Client: A phenylalanine near the very end of my target, a bacterial carbonic anhydrase, sits on a strand that a binder can pair with. The target sequence is: MKKLIRGLREFQSSYFPANEELFEQLSQGQKPRVLFITCSDSRIDPNLITQAGLGELFVIRNAGNIIPPYGATNGGEGATIEYAIQALDIQQIIVCGHSHCGAMKGLMKLDSLRVEMPLVHDWLKYTEATRRLVKDNYSHYKGEELLEIIIAENVLTQIENLRTYPVIRSKLHQKQLSIYSSFA

My starting design, a 66-residue minibinder, is: DSKLIAILEDGKLRLIYKDKNGNVSIFTIKIDSSLSYKELFRKALPIAMDFAKKNGVSAYLYIKED

Backbone model:
Amino acid sequence: MKKLIRGLREFQSSYFPANEELFEQLSQGQKPRVLFITCSDSRIDPNLITQAGLGELFVIRNAGNIIPPYGATNGGEGATIEYAIQALDIQQIIVCGHSHCGAMKGLMKLDSLRVEMPLVHDWLKYTEATRRLVKDNYSHYKGEELLEIIIAENVLTQIENLRTYPVIRSKLHQKQLSIYSSFA
Amino acid sequence: DSKLIAILEDGKLRLIYKDKNGNVSIFTIKIDSSLSYKELFRKALPIAMDFAKKNGVSAYLYIKED
């Protein structure tokens, strides 16, 4: 808590005055250019990773950078995606996985989560295709190598789930949207 | 702040390496452009991760999906 309070004081005393013109421009409706989808892991700072400035990223963060398919749930991810594409006219989406992802470690032992973390268990089912693909095709990999494979394959799965959104399908057809896979 | 940024576009994997002194080196590796987006990602990721491991840096890979 002391470090957070100190950070807020530095924002007020040095960062905000040094960037006042930028903050004024943003208050007048600057638009983010990228929808950045990544994990909630505290080691991931979307702006630091991308070298993006203030106001450049529209961000979704959750356990495992997972996007449920269109219509599968009434979660915040779907509404955020629709708003980003339709209201903000964002033309670039990045889905970013990361090394040592705790959610992907959980996917590797999905059955063991059912009792103690039932919400995490149910959440990870949106990437069951990843678990099955890795189980059936990468059975000779173990440890950190296997974890990196499942993290990467999950990114590809979430891009397929994004393609189930009507606004995304339409914008991709029109060549007005690009989707990037990323790994950090 | 040393790091590797790897960008795959048009069948070329560009490895942009910034060392501890701020010097930037760019390496380009040709990858079969006839491969699907998913196969390109699968091939590029080990290359970028191996480079980053050998140089002791963090890697950030970006591949455009079409």

Consultant: That phenylalanine is the target's F183. The binder's fourth strand runs alongside the target's strand from I179 to F183, while its first helix rests on F183 and on the target helix carrying L156. All structures and binding outcomes here are computed predictions, not measurements.

Client: For the first round, does the binder with R42I hold the target more tightly than the starting design does?

Consultant: No, it is predicted to bind less tightly. In the binder's helix, R42 forms a salt bridge with the target's E153 and touches L156. With isoleucine there is no reliable placement of the binder, plausibly because that charge pair is gone. R42 stays.

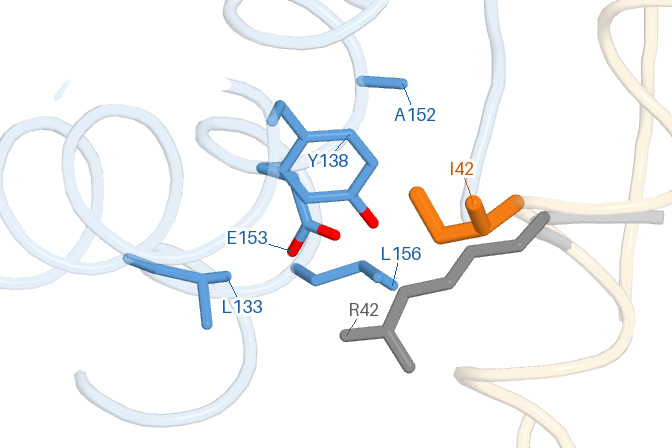
R42I near target E153 and L156, with the old side chain gray, the new one orange and target residues blue. Only one of the repeated predictions is pictured each time, with dashes for its possible hydrogen bonds; the description keeps to bonds found in a majority of the models.

Client: Would Y62I make the binder bind any differently?

Consultant: Yes, more strongly in the prediction. On the pairing strand, Y62 lies against the target's I94 and S182. Isoleucine keeps both and adds Y180, while the binder's F41 gains contact with target S182 and F183. A compact, branched side chain well suited to strands may seat the binder more closely. This becomes the best design so far.

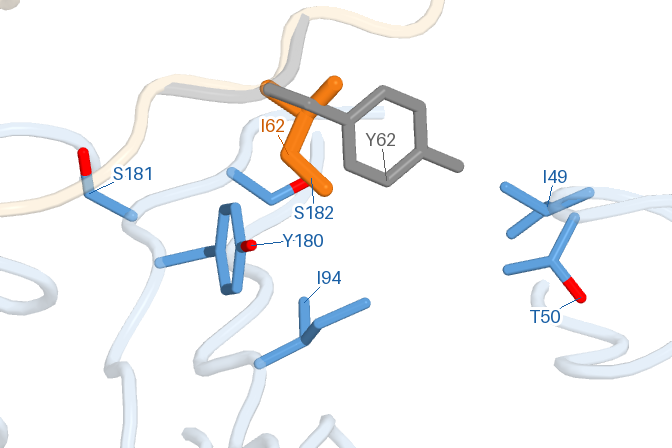
Y62I beside target I94, Y180 and S182.

Client: Could E65Q weaken the interaction?

Consultant: Unlikely; it should strengthen it. Just past the strand, the binder's E65 forms a salt bridge with the target's R163 but also sits near the like-charged E160. Glutamine keeps the backbone pairing with target I179, hydrogen bonds to S181, and makes a backbone hydrogen bond with R163. Shedding the repulsion while adding hydrogen bonds probably outweighs the lost bridge. Q65 is carried forward.

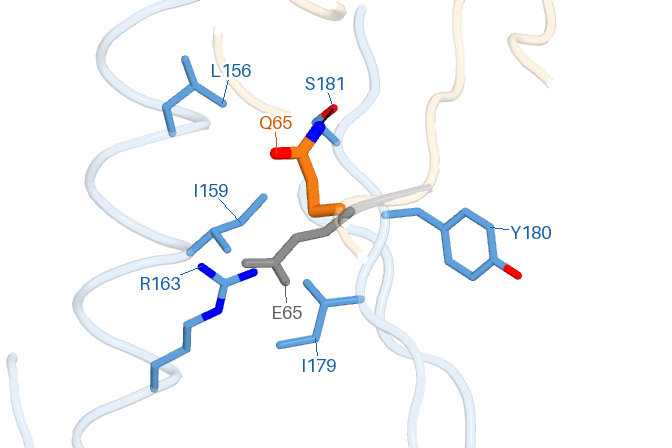
E65Q among target I159, R163, I179 and S181.

Client: Assess whether D66N damages binding.

Consultant: It doesn't; predicted binding improves greatly. The binder's terminal D66 has a salt bridge to the target's R163. Asparagine instead touches L172 and S178 and hydrogen bonds to the backbone of L177 and I179. Its amide can donate hydrogen bonds, as a carboxylate cannot, which likely anchors the tail. N66 joins I62 and Q65 in the best design so far.

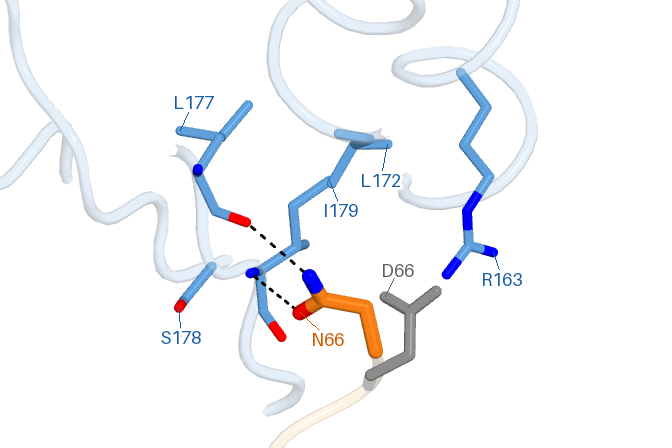
D66N with target R163, L172, L177, S178 and I179.

Client: Would the A59V variant be preferred for engaging the target?

Consultant: No, neither is predicted to bind better. Early in the pairing strand, A59 only grazes the target's F183 and A184. Valine makes fuller contact with F183, and a salt bridge appears between binder K53 and target E148, without evident benefit. A59 is kept.

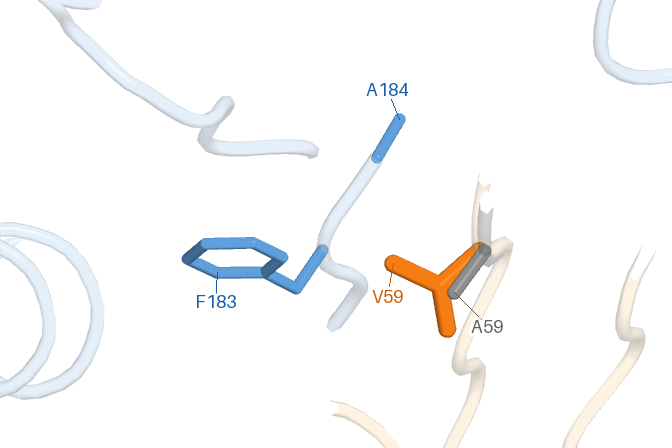
A59V next to target F183 and A184.

Client: Does F41V strengthen binding?

Consultant: No, predicted binding gets much weaker. From the binder's helix, F41 reaches the target's A152, V155 and L156 on one side and S181, S182 and F183 on the other. Valine retains only L156 and F183, and seems too small to fill the gap between the target's helix and strand. F41 stays.

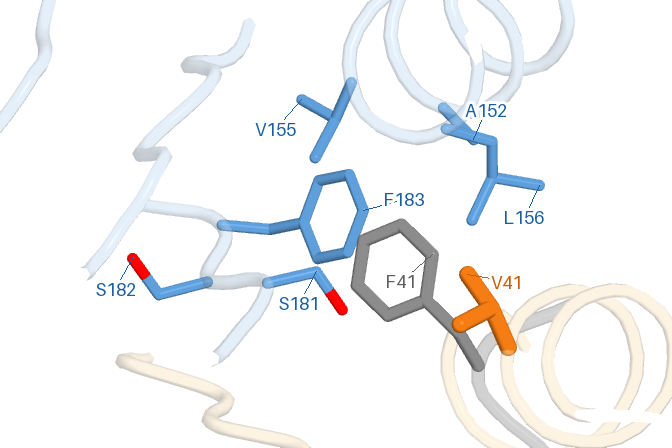
F41V between target A152, V155, L156 and F183.

Client: Does the Y60D variant bind more tightly than the best design so far?

Consultant: No, far less tightly, by prediction. On the pairing strand, Y60 covers the target's I49, S182 and A184 and hydrogen bonds to S182. Aspartate leaves the binder's position uncertain, probably because a short, charged group replaces a ring on a largely nonpolar patch. The edit is dropped.

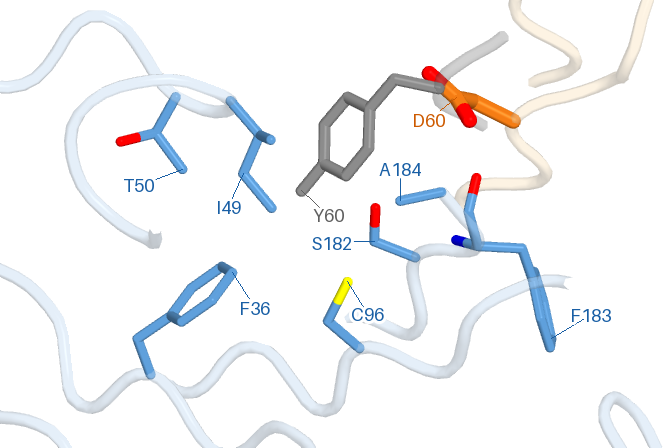
Y60D near target I49, S182 and A184.

Client: Would K64A change how the binder binds?

Consultant: Yes, it is expected to bind much more weakly. The strand residue K64 lies along the target's Y180. Alanine shows only a backbone hydrogen bond with S181, and the binder's F41 and Y60 lose some of their contacts. Lysine's long, flexible chain may help hold the strand in place against the ring, so it remains.

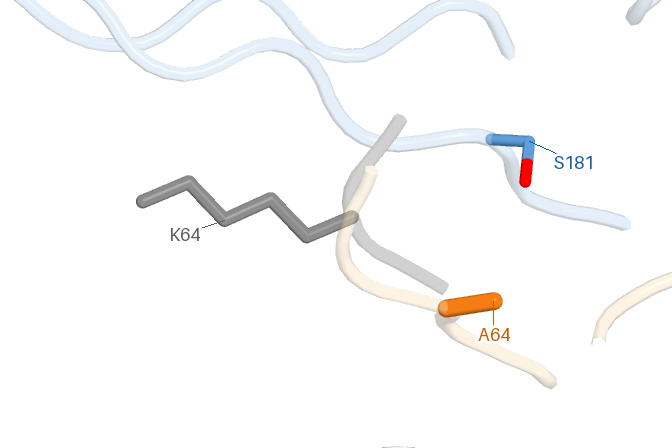
K64A by target S181, with the old binder laid onto the new pose.

Client: Could Q65F weaken the interaction?

Consultant: Yes, it likely weakens it greatly. Phenylalanine keeps the backbone pairing with the target's I179 and reaches L156, but loses glutamine's hydrogen bonds with S181 and R163. The binder's F41 also comes away from target F183. Extra nonpolar contact apparently cannot replace those polar links, and Q65 stays.

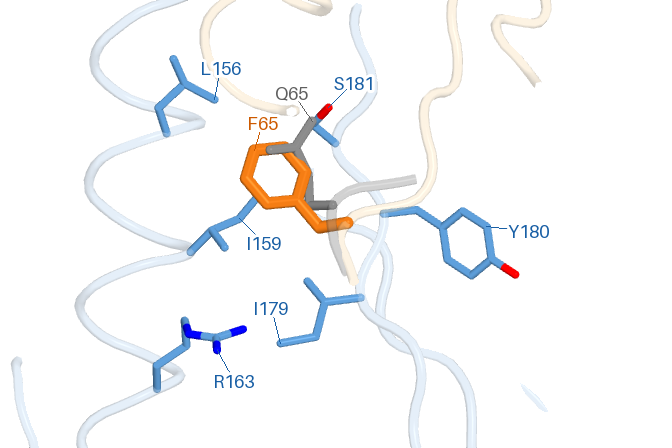
Q65F among target L156, I159, I179 and S181.

Client: Assess whether I62G damages binding.

Consultant: It does; predicted binding suffers badly. I62 sits against the target's I94, Y180 and S182, whereas glycine merely brushes S181 and S182. Removing the side chain uncovers that patch and probably loosens the binder's strand too. I62 is retained.

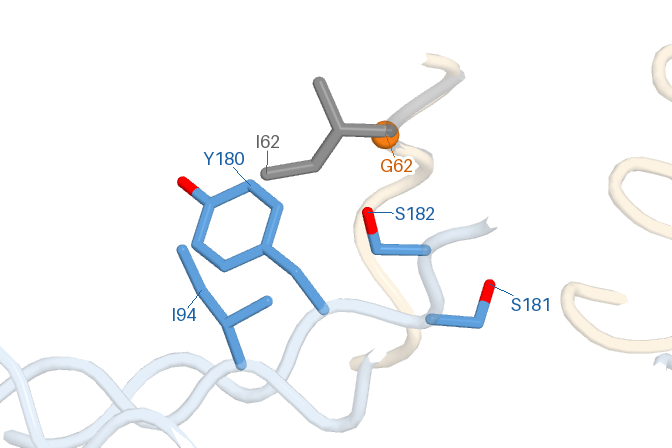
I62G facing target I94, Y180, S181 and S182.

Client: Would the F41R variant be preferred over the best design so far?

Consultant: No, the version with F41 is predicted to bind far better. Of the ring's target contacts, arginine keeps only F183. The binder shifts, and its K38 loses the salt bridge to target E160. Arginine has length, but its charge likely suits this mostly nonpolar pocket poorly, so it is not adopted.

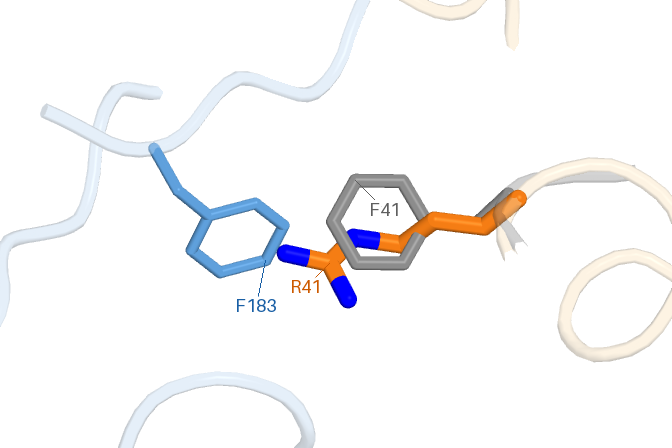
F41R by target F183, with the old binder laid onto the new pose.

Client: Does Q65L strengthen binding?

Consultant: No, computed binding gets much weaker. Leucine touches the target's I159, Y180 and S181 much as glutamine does, yet the hydrogen bonds with S181 and R163 vanish, as does one from binder I63 to target S181. Similar size seems insufficient without the amide. Q65 stays.

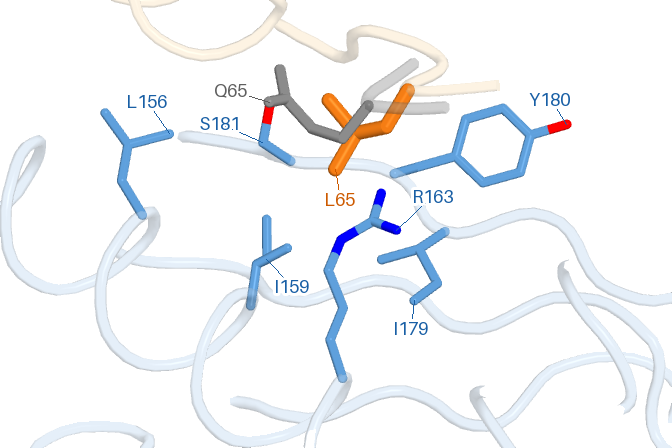
Q65L among target I159, I179, Y180 and S181.

Client: Does the Q65D variant bind the target more tightly?

Consultant: No, it is modelled as binding far less tightly. Aspartate hydrogen bonds to the backbone of the target's I179 but gives up glutamine's other contacts, and binder N66 leaves target L172. It is probably too short, and it restores a negative charge in the neighborhood of target E160. It is set aside.

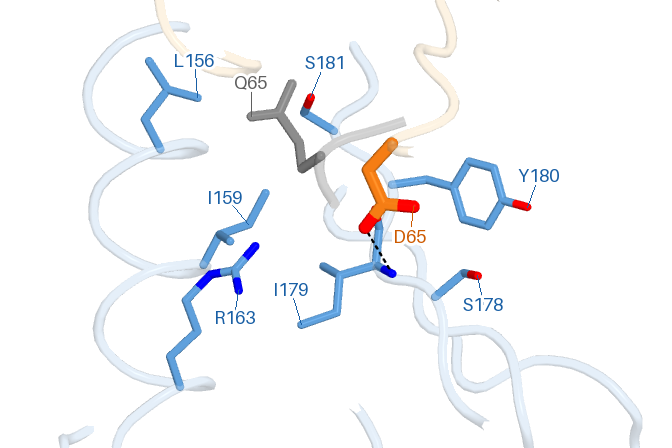
Q65D near target I159, R163, I179 and S181.

Client: Would N66H leave the binder binding any differently?

Consultant: Yes, more weakly, according to the prediction. Histidine still touches the target's L172 and pairs with I179 backbone to backbone, but asparagine's side-chain hydrogen bonds to L177 and I179 are lost, along with the S178 contact. The ring presumably cannot match the amide's geometry. N66 is kept.

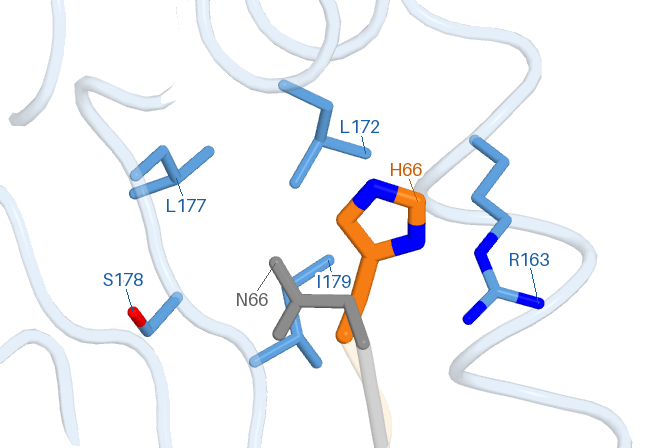
N66H with target L172, L177, S178 and I179.

Client: Could A59E weaken the interaction?

Consultant: Yes, it likely weakens it severely. Alanine lies at the edge of the target's F183 and A184, and glutamate yields no dependable binding arrangement. Since valine is tolerated, the charge or greater length may be the trouble, though no contacts confirm that. A59 stays.

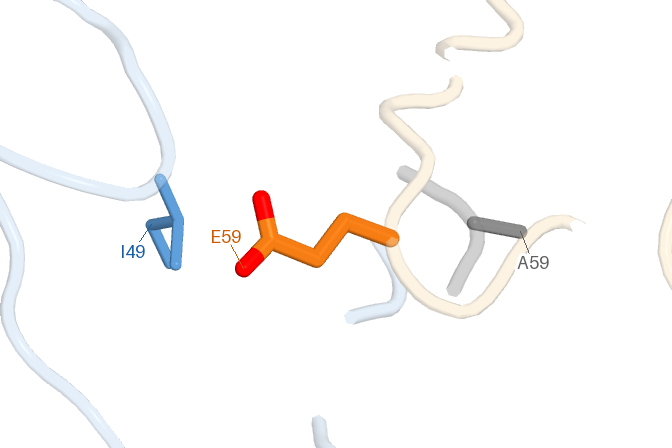
A59E shown with target I49.

Client: Assess whether F41N damages binding.

Consultant: It does; predicted binding falls sharply. Phenylalanine fills the space between the target's L156 and F183, while with asparagine the binder has no well-defined position. Being both smaller and polar, asparagine probably cannot fill that pocket. F41 is retained.

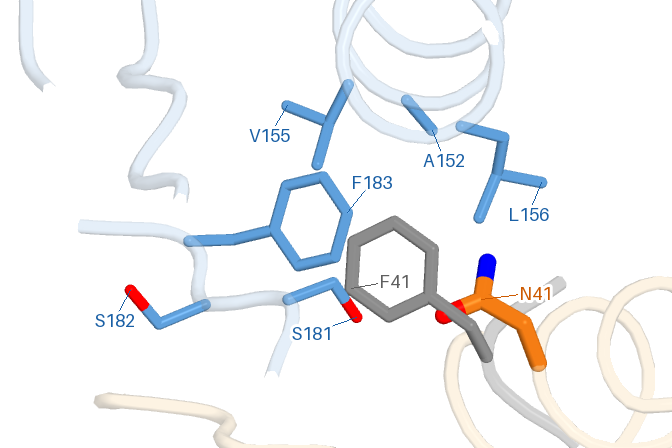
F41N amid target A152, V155, L156 and F183.

Client: Would the K3L variant be preferred for engaging the target?

Consultant: No, the best design so far is predicted to bind better. K3, on the binder's first strand, only skims the target's Q51, and leucine makes no consistent target contact. So small a change in contacts doesn't explain the loss. K3 remains.

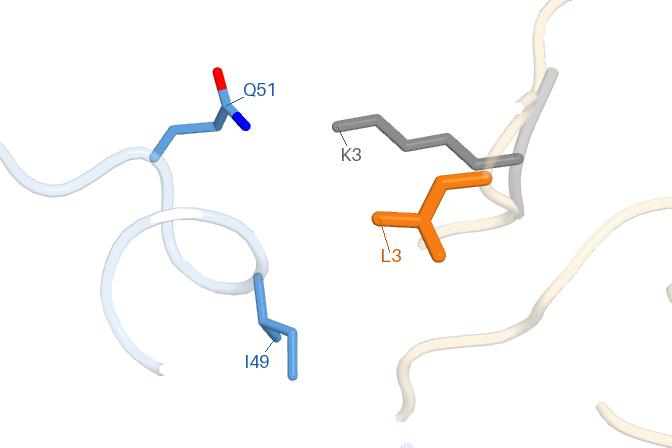
K3L near target I49 and Q51.

Client: Does K64L strengthen binding?

Consultant: No, modelled binding gets much weaker. Like alanine, leucine loses lysine's contact with the target's Y180 and shows only a backbone hydrogen bond with S181. The binder shifts, its F41 leaving target F183 and its Y60 leaving target I49. Nonpolar bulk alone doesn't seem to replace lysine's reach, so K64 stays.

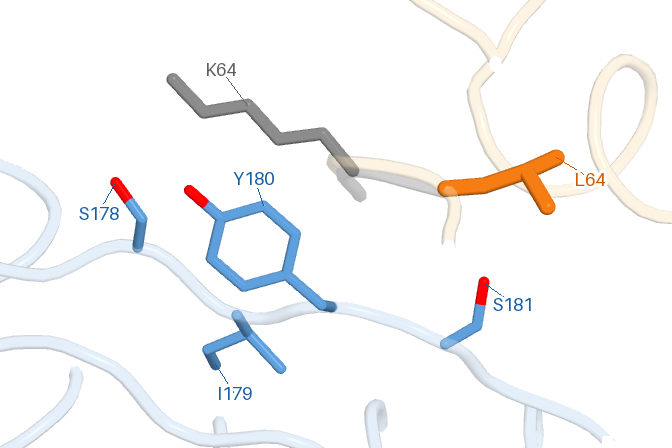
K64L by target Y180 and S181, with the old binder laid onto the new pose.

Client: Which design comes out best overall?

Consultant: The one carrying Y62I, E65Q and D66N. It is predicted to bind far better than the starting design, with a confidently modelled interface. Its sequence is: DSKLIAILEDGKLRLIYKDKNGNVSIFTIKIDSSLSYKELFRKALPIAMDFAKKNGVSAYLIIKQN

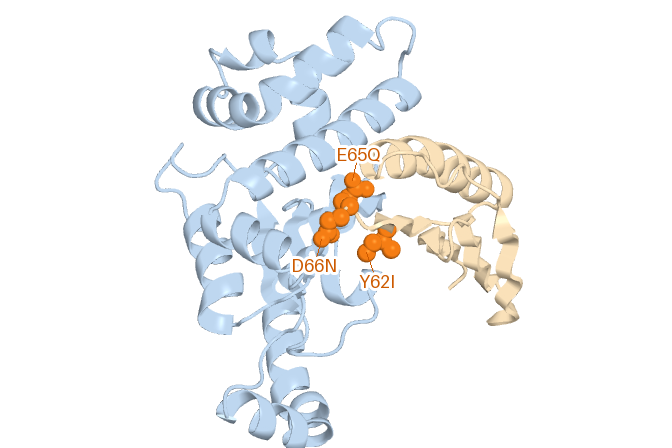
The final complex, with the target pale blue, the binder pale orange and the changed side chains as orange spheres.

Client: What does this target want from a binder?

Consultant: The predictions favor a strand paired with the target's I179 to F183. On the binder, that strand does best with tyrosine at 60 over target I49, isoleucine at 62 against target I94 and Y180, and lysine at 64 along Y180. Beyond it, neutral amides are favored, with Q65 hydrogen bonding to target S181 and N66 to the backbone of L177 and I179.

From the binder's helix, they favor a large nonpolar ring at 41, between target L156 and F183, and a positive charge at 42 facing E153. Binder K38 pairs with target E160, and L45 and M49 cover F183, though those positions go untested. Position 59 accepts alanine or valine. The predictions disfavor acidic residues at 59, 60, 65 and 66, small or polar replacements at 41, glycine at 62, and nonpolar substitutes at 3, 42, 64 and 65.